# A nanobody against a Roseateles aminotransferase

The target is an aminotransferase from Roseateles, possibly a single domain of it: MNSVSTPTAAAAIIDVRQIPPSQRHGLIFQHFESLPIGAWFDLHSDHEPLPLKQQFQALWPGQFDWEVLEGGPQQWRLRIGRRPAGKSCCGCCGGAAN

The starting binder is a nanobody (VHH): EVQLLESGGGEVQPGGSLRLSCAASGFKVSNAIMSWYRQAPGKQREWVSTIFTRTNIRYAESVKGRFTISRDNAKNTLYLQMSSLRAEDTAVYYCAAKPFTWDRPSEYPEDDMDYWGQGTLVTVKP

A model of the two together, with the target as the first chain:
């Protein structure tokens, strides 16, 4: 059946080298905010995007996972996952807040 | 080349409502921290509201529950919906922006805005 169907949990790859710098944060944040809790996406880059990680820490503290799958020198692959907010009203929906 | 143009200010009675707009050019509002500030006569500019992302929005305590910040990415425009206006809300309102930077270490405070509009006057009659 449709292996190319829109998966809800995983498999998206965002290659920032294909996105103009002026649009990267907007697209990445929009995608992250649309992820279901527990889902993730992969980010491909030519460097580790430390400013982006800092912004995730500021905007979604304790609400994301950041895993380096491949750490250069030619290519960086990051996995960014969405975690529940902890104290939000969504705690009753299965978010295991910590 | 970056421009922020505010509009929608005017006179209003106490308890009234206004919607301010800030049309942006030279960058995408979806790729920036966008804020509203205001400055009453004889006072320092004060922070009103900031939208970081669709779900990350902050308000000054003095406006919580009365003001709503939003943006329309297709029109590249920031909004401030103001309701239950009071005399102390009288001020020039400024749109401000700090576009996100990719792959550059932060060497400046995140609170410093890079671009400012010229302001739009809101007058709430006493």
């Amino acid at each position: 059946m449709n292996s190319v169907s829109t998966p809800t949990a995983a498999a998206a790859i965002i290659d920032v080298r294909q996105i103009p710098p002026s649009q990267r944060h907007g697209l990445i944040f929009q995608h992250f905010e649309s992820l279901p809790i527990g889902a993730w996406f992969d980010l491909h880059s030519d460097h580790e995007p430390l400013p982006l990680k800092q912004q995730f820490q500021a905007l979604w503290p304790g609400q994301f996972d950041w895993e380096v799958l491949e750490g250069g020198p030619q290519q960086w692959r990051l996995r960014i996952g969405r975690r529940p907010a902890g104290k939000s009203c969504c705690g009753c929906c299965g978010g295991a807040a910590n | 080349e970056v421009q922020l143009l505010e509009s929608g200010g005017g006179e209003v009675q106490p308890g009234g409502s206004l919607r301010l707009s800030c049309a942006a050019s030279g960058f995408k509002v979806s790729n920036a921290i966008m804020s509203w500030y205001r400055q009453a006569p004889g006072k320092q500019r004060e922070w009103v509201s900031t939208i970081f992302t669709r779900t990350n929005i902050r308000y000054a305590e003095s406006v919580k529950g009365r003001f709503t910040i939003s943006r329309d990415n297709a029109k590249n425009t920031l909004y401030l919906q103001m309701s239950s206006l009071r005399a102390e809300d009288t001020a020039v309102y400024y749109c401000a922006a700090k576009p996100f930077t990719w792959d550059r270490p932060s060497e400046y405070p995140e609170d410093d805005m890079d671009y400012w509009g010229q302001g739009t006057l809101v007058t709430v009659k006493p």

Residues are numbered sequentially along each chain, without an antibody numbering scheme. All structures and effects described here are predictions from a structural model, plausible but untested by experiment.

The site is largely helical and draws on two stretches of the target, roughly Pro21 to Ser34 and His47 to Trp60. All three binding loops of the nanobody reach it. CDR1 lies against target Ser22 to Gly26, CDR2 spans target Glu33, Leu59 and Trp60, and CDR3 sits around target His25 and Leu52.

Each candidate carries one mutation and is compared with its parent, the best design up to that point.

## The CDR2 and CDR3 contacts

The first candidate changes Thr55 to His in CDR2, and computed binding goes down. Threonine rests against target Glu33 and hydrogen-bonds to it through both backbone and side chain. With histidine, the model cannot place the binder reliably. The larger ring probably cannot offer a hydrogen bond from where the threonine hydroxyl sits.

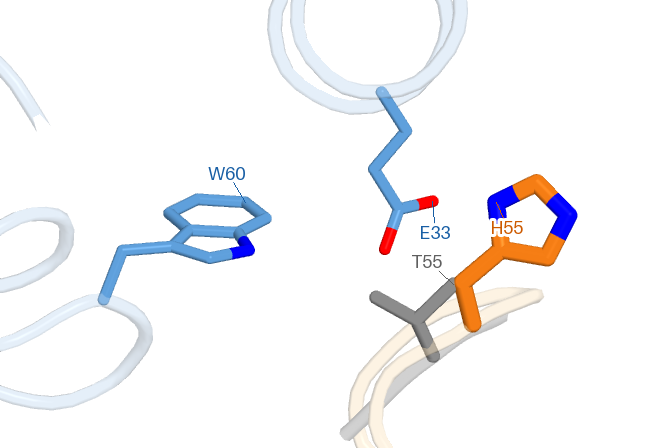
Binder Thr55 to His near target Glu33 and Trp60, with the old side chain in gray, the new one in orange and target residues in blue. Each close-up shows one of several predicted models, with close polar atoms joined by dashes; the text counts only contacts that most of the models share.

In CDR3, mutating Asp103 to Leu lowers computed binding. The aspartate only grazes target Pro51, and the leucine candidate has no dependable bound structure. So slight an original contact does not explain the loss.

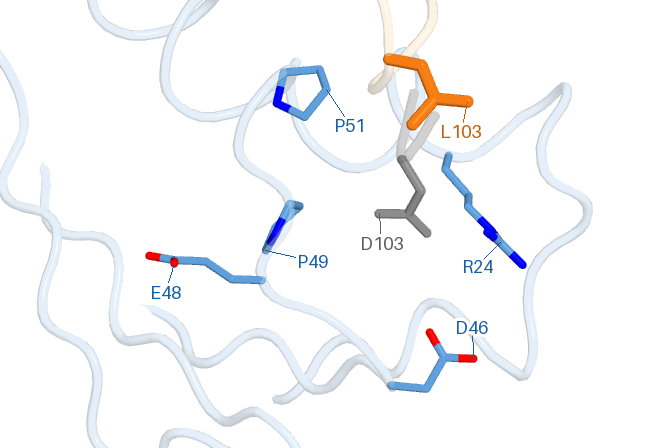
Binder Asp103 to Leu, overlaid on the parent's pose, with target Arg24, Asp46, Glu48, Pro49 and Pro51.

Next door, Trp102 to Leu sends computed binding down. The tryptophan lies among target Val16, Arg24, His25, Ile28, Pro49 and Leu52, a largely nonpolar pocket that joins both stretches of the site. The mutant's placement is uncertain, but leucine is likely too small to cover the surface that the broad indole ring reaches.

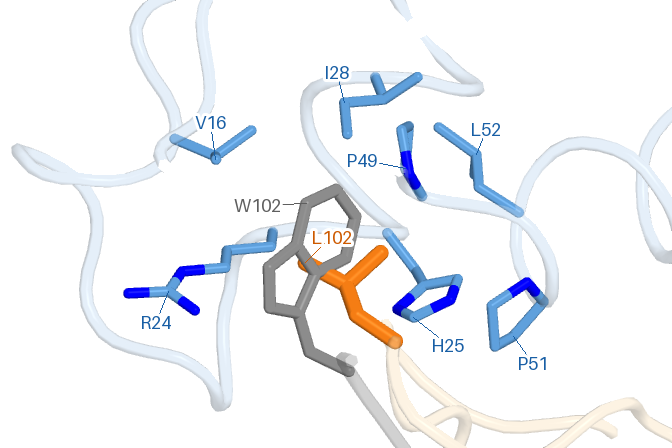
Binder Trp102 to Leu among target Val16, Arg24, His25, Ile28, Pro49 and Leu52.

## The polar residues of CDR1 and CDR2

Changing Lys28 to Gln in CDR1 leaves computed binding about level. Lysine has no persistent contact with the target, and glutamine merely brushes target Ser22 and Gln23. Neither side chain appears to contribute much at this edge, and the parent stays as it is.

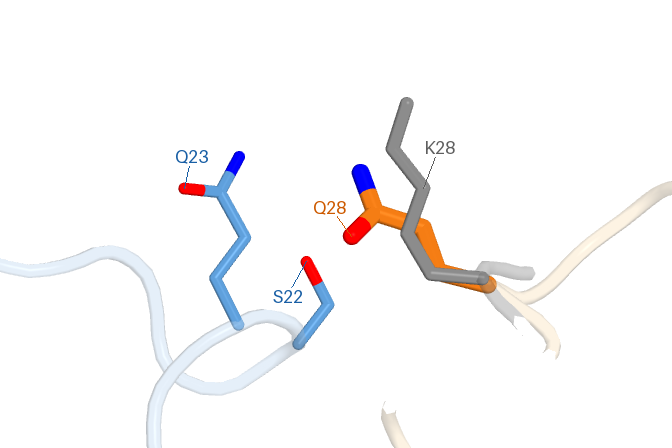
Binder Lys28 to Gln beside target Ser22 and Gln23.

With Asn31 to Val, in the same loop, computed binding falls. Asparagine hydrogen-bonds to the target backbone at Ser22, His25 and Gly26 and lies against Ser22 and Gln23. Valine has no polar group to answer exposed backbone, which may be why the model finds no convincing complex.

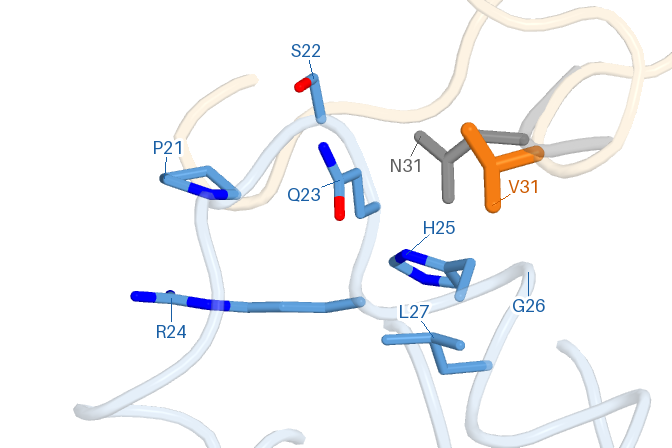
Binder Asn31 to Val, overlaid on the parent's pose, along target Pro21 to Leu27.

The CDR2 mutation Asn56 to Tyr takes computed binding down. This asparagine sits against target Leu59 and hydrogen-bonds to its backbone, whereas the tyrosine candidate cannot be positioned with confidence. Tyrosine can also donate a hydrogen bond, but its hydroxyl lies much farther out and presumably overshoots the partner.

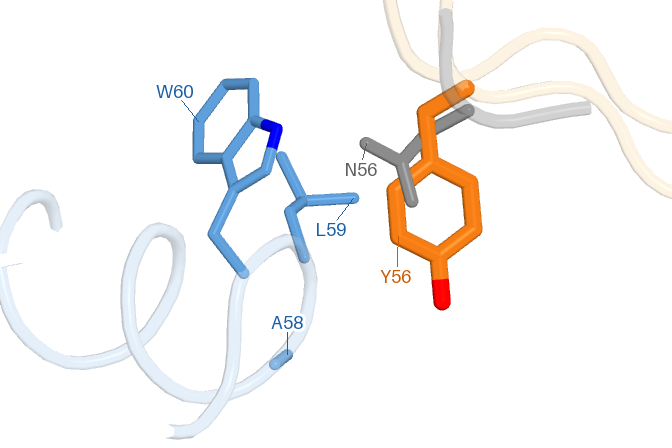
Binder Asn56 to Tyr beside target Ala58, Leu59 and Trp60.

For Arg54 to His, also in CDR2, computed binding drops. Arginine lies along target Glu33 and donates a hydrogen bond to its backbone. No reliable arrangement emerges for histidine, which is shorter and mostly uncharged and may be unable to reproduce that contact.

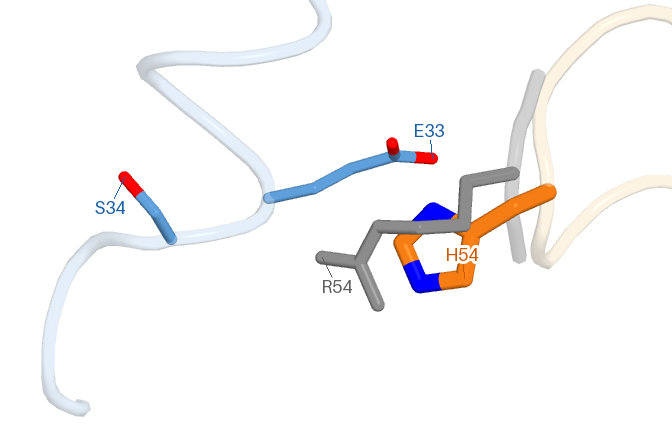
Binder Arg54 to His beside target Glu33 and Ser34.

## Along CDR3 and across to CDR2

Mutating Thr101 to Ser in CDR3 raises computed binding. Both residues make only glancing contact with target His25 and Pro51. The difference appears farther along the loop, where the backbone of binder Ser106 gains a hydrogen bond to target Gln54. Removing the threonine methyl group may let the loop settle differently. This candidate becomes the parent.

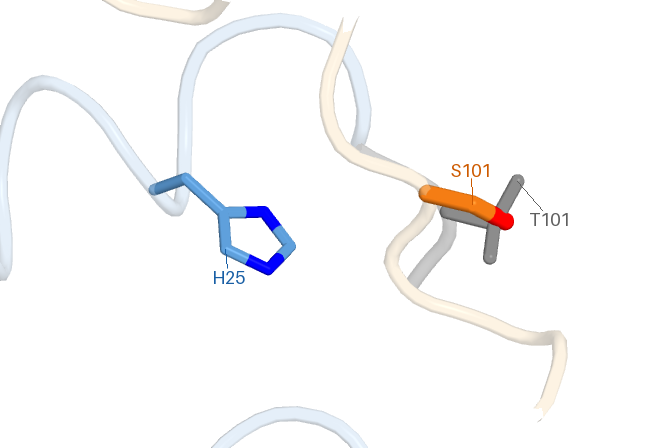
Binder Thr101 to Ser beside target His25.

On that parent, Trp102 to Gln brings computed binding down sharply. The indole's contacts with target Val16, Ile28, Leu52 and their neighbors give way to an uncertain complex. Glutamine is both smaller and more polar than tryptophan. Together with the leucine result, this suggests that the pocket needs a side chain that is large as well as hydrophobic.

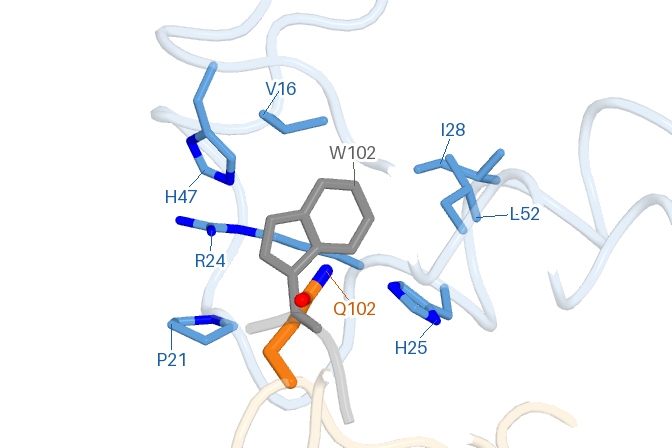
Binder Trp102 to Gln among target Val16, Pro21, Arg24, His25, Ile28, His47 and Leu52.

In CDR2, the mutation Arg54 to Tyr lowers computed binding. In this parent the arginine leans on target Glu33 and hydrogen-bonds to it through the binder's backbone. The tyrosine candidate yields no trustworthy geometry. As with histidine, a rigid ring seems a poor substitute for a flexible, positive side chain beside an acidic residue.

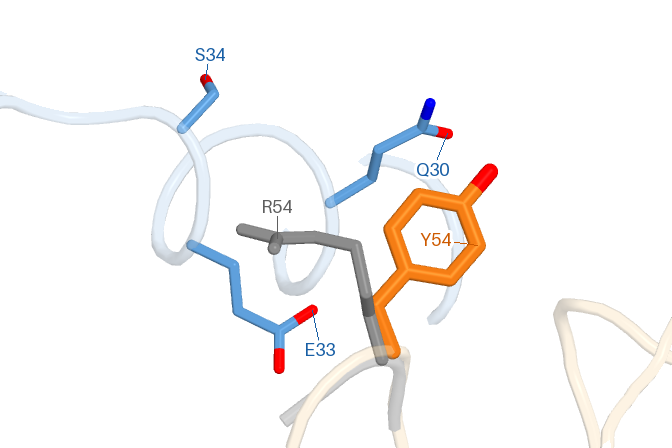
Binder Arg54 to Tyr near target Gln30, Glu33 and Ser34.

With Ser106 to Leu in CDR3, computed binding goes up. Serine offers a backbone hydrogen bond to target Gln54, and leucine trades it for packing against target Gln55, Ala58 and Leu59. The backbones of binder Ser101 and Arg104 also gain hydrogen bonds to target Gln55, while binder Pro105 comes to rest on target Gln54. A nonpolar side chain plausibly suits this helical face and draws the rest of the loop against it. Leu106 is carried forward with Ser101.

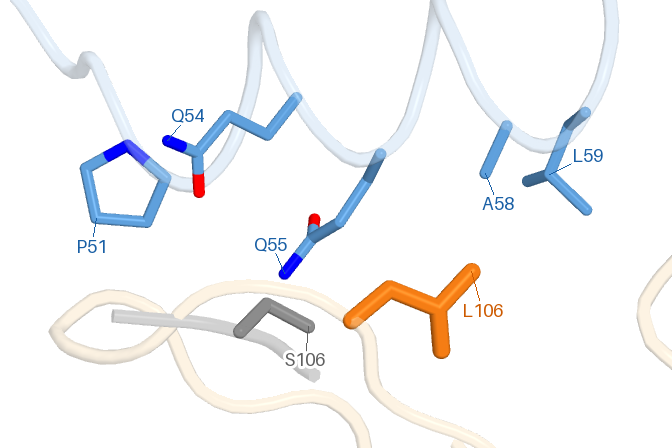
Binder Ser106 to Leu with target Pro51, Gln54, Gln55, Ala58 and Leu59.

Changing Thr53 to Arg in CDR2 causes a steep fall in computed binding. Threonine tucks against target Phe29 and Trp60 while hydrogen-bonding to target Glu33, a mixed setting well matched to its methyl and hydroxyl groups. The model settles on no clear complex for arginine. Its charge could complement the glutamate, but there is probably too little room for it.

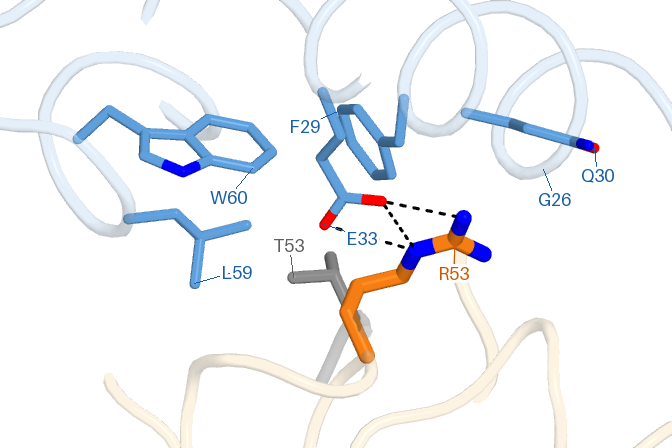
Binder Thr53 to Arg among target Phe29, Gln30, Glu33, Leu59 and Trp60.

In CDR3, Asp103 to Phe drives computed binding up by a large margin. Where aspartate only skims target Pro51, phenylalanine lies against target Pro21, although binder Leu106 loses its contact with target Gln55. Aromatic faces often pair well with proline rings. Because leucine at 103 lowers computed binding, ring shape may matter more than hydrophobicity alone, with the caveat that the two mutations are made on different parents. Phe103 joins the parent.

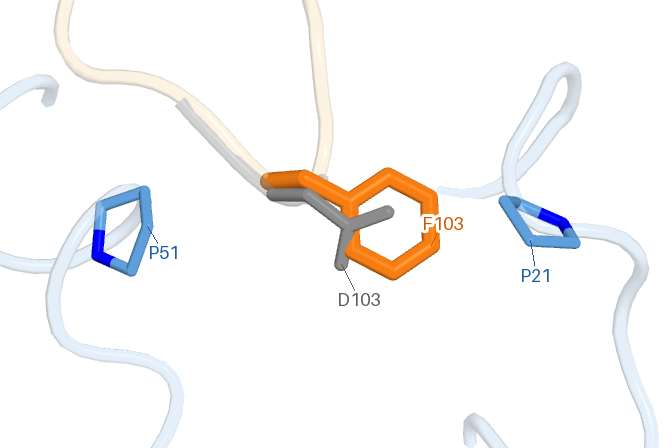
Binder Asp103 to Phe with target Pro21 and Pro51.

The nearby mutation Phe100 to Leu sends computed binding far down. The parent's ring lies against target His25 and Phe29, and without it the binder's position becomes uncertain. These aromatic neighbors probably favor a flat partner with more reach than leucine has.

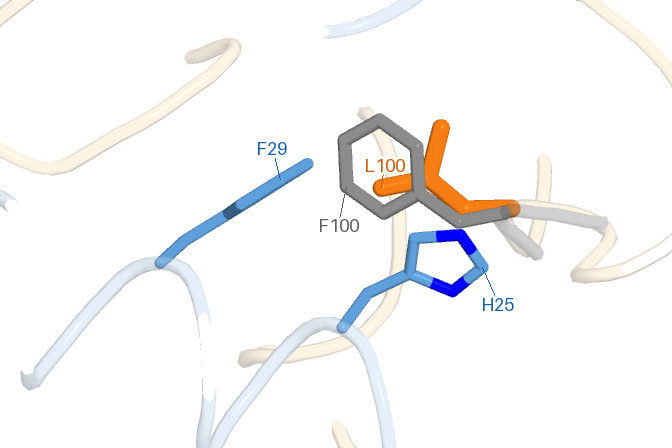
Binder Phe100 to Leu beside target His25 and Phe29.

## The target helix from Gly26 to Ser34

When the mutation is Thr55 to Tyr in CDR2, computed binding declines. Tyrosine keeps the packing and the backbone hydrogen bond with target Glu33, but the side-chain hydrogen bond disappears. Binder Arg54 also loses its packing against that glutamate and its bond to the glutamate's backbone, and binder Asn56 no longer rests on target Leu59. New contacts from binder Asn31 to target His25 and from binder Phe100 to target Leu59 evidently do not compensate. Like the histidine result, this points to a need for a small hydroxyl-bearing residue.

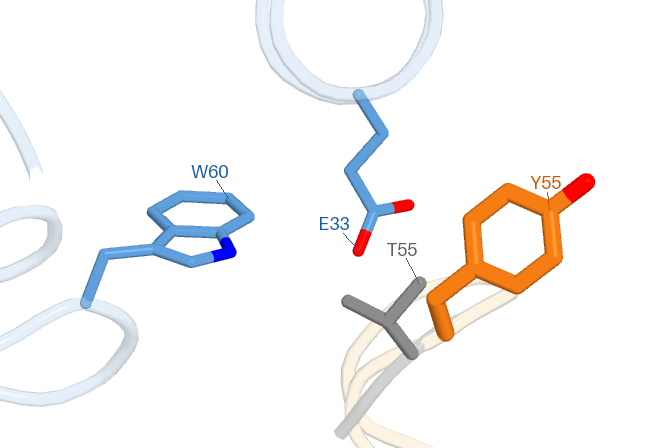
Binder Thr55 to Tyr near target Glu33 and Trp60.

One position earlier, Arg54 to Gly moves computed binding down. Glycine's backbone still hydrogen-bonds to target Glu33, but the arginine's packing and its bond to the target backbone are gone. Binder Asn31 and Phe100 again pick up contacts with target His25 and Leu59 respectively, while binder Phe103 leaves target Pro21. Since removing the side chain is costly, as is replacing it with a ring, arginine itself appears to contribute.

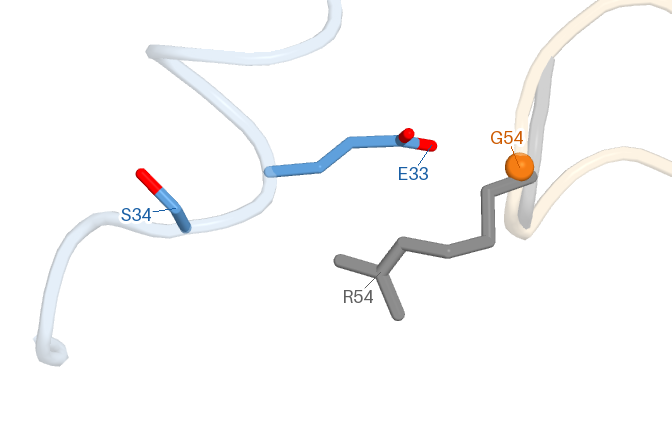
Binder Arg54 to Gly beside target Glu33 and Ser34.

In CDR1, Ser30 to Ile lifts computed binding. Serine hardly reaches target Gly26, whereas isoleucine fits against both Gly26 and Gln30, a helical turn apart. A glycine leaves a shallow hollow on a helix, and the larger nonpolar side chain likely fills it. The mutation is kept.

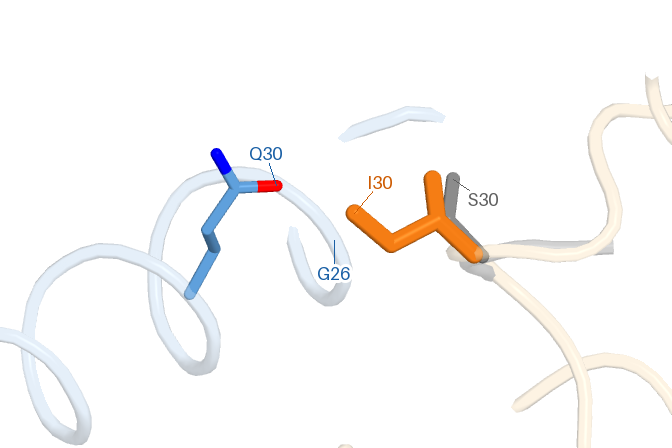
Binder Ser30 to Ile against target Gly26 and Gln30.

## The whole interface

The best design combines Ser30 to Ile, Thr101 to Ser, Asp103 to Phe and Ser106 to Leu. Its computed binding is far above that of the starting nanobody, and its interface is predicted with confidence.

Its sequence is: EVQLLESGGGEVQPGGSLRLSCAASGFKVINAIMSWYRQAPGKQREWVSTIFTRTNIRYAESVKGRFTISRDNAKNTLYLQMSSLRAEDTAVYYCAAKPFSWFRPLEYPEDDMDYWGQGTLVTVKP

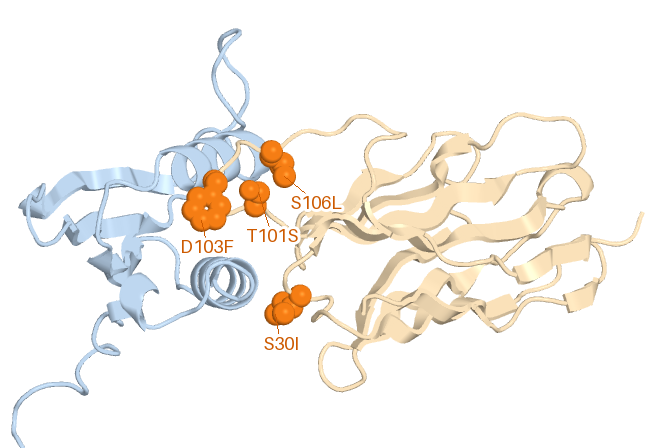
The final complex, with the target in pale blue, the binder in pale orange and the side chains that differ from the start as orange spheres.

The predictions favor a binder with an aromatic core in CDR3: Trp102 in the pocket lined by target Val16, Ile28 and Leu52, Phe100 against target His25 and Phe29, and Phe103 on target Pro21. Around this core they favor branched nonpolar side chains on the helices, with binder Ile30 over target Gly26 and binder Leu106 by target Ala58 and Leu59. Serine is preferred to threonine at binder position 101, perhaps for the loop shape it allows.

The favored polar contacts appear to depend on precise reach. Binder Asn31 and Asn56 meet the target backbone, while binder Thr53, Arg54 and Thr55 gather around target Glu33. The changes to avoid, by these predictions, are smaller nonaromatic residues at binder positions 100 and 102, bulky replacements at 53, 55 and 56, and loss of the amide at 31 or the arginine at 54. Added hydrophobicity is not enough in itself, as Val31 and Leu103 suggest. It raises computed binding where a lightly engaged side chain gives way to one that fits the neighboring target surface.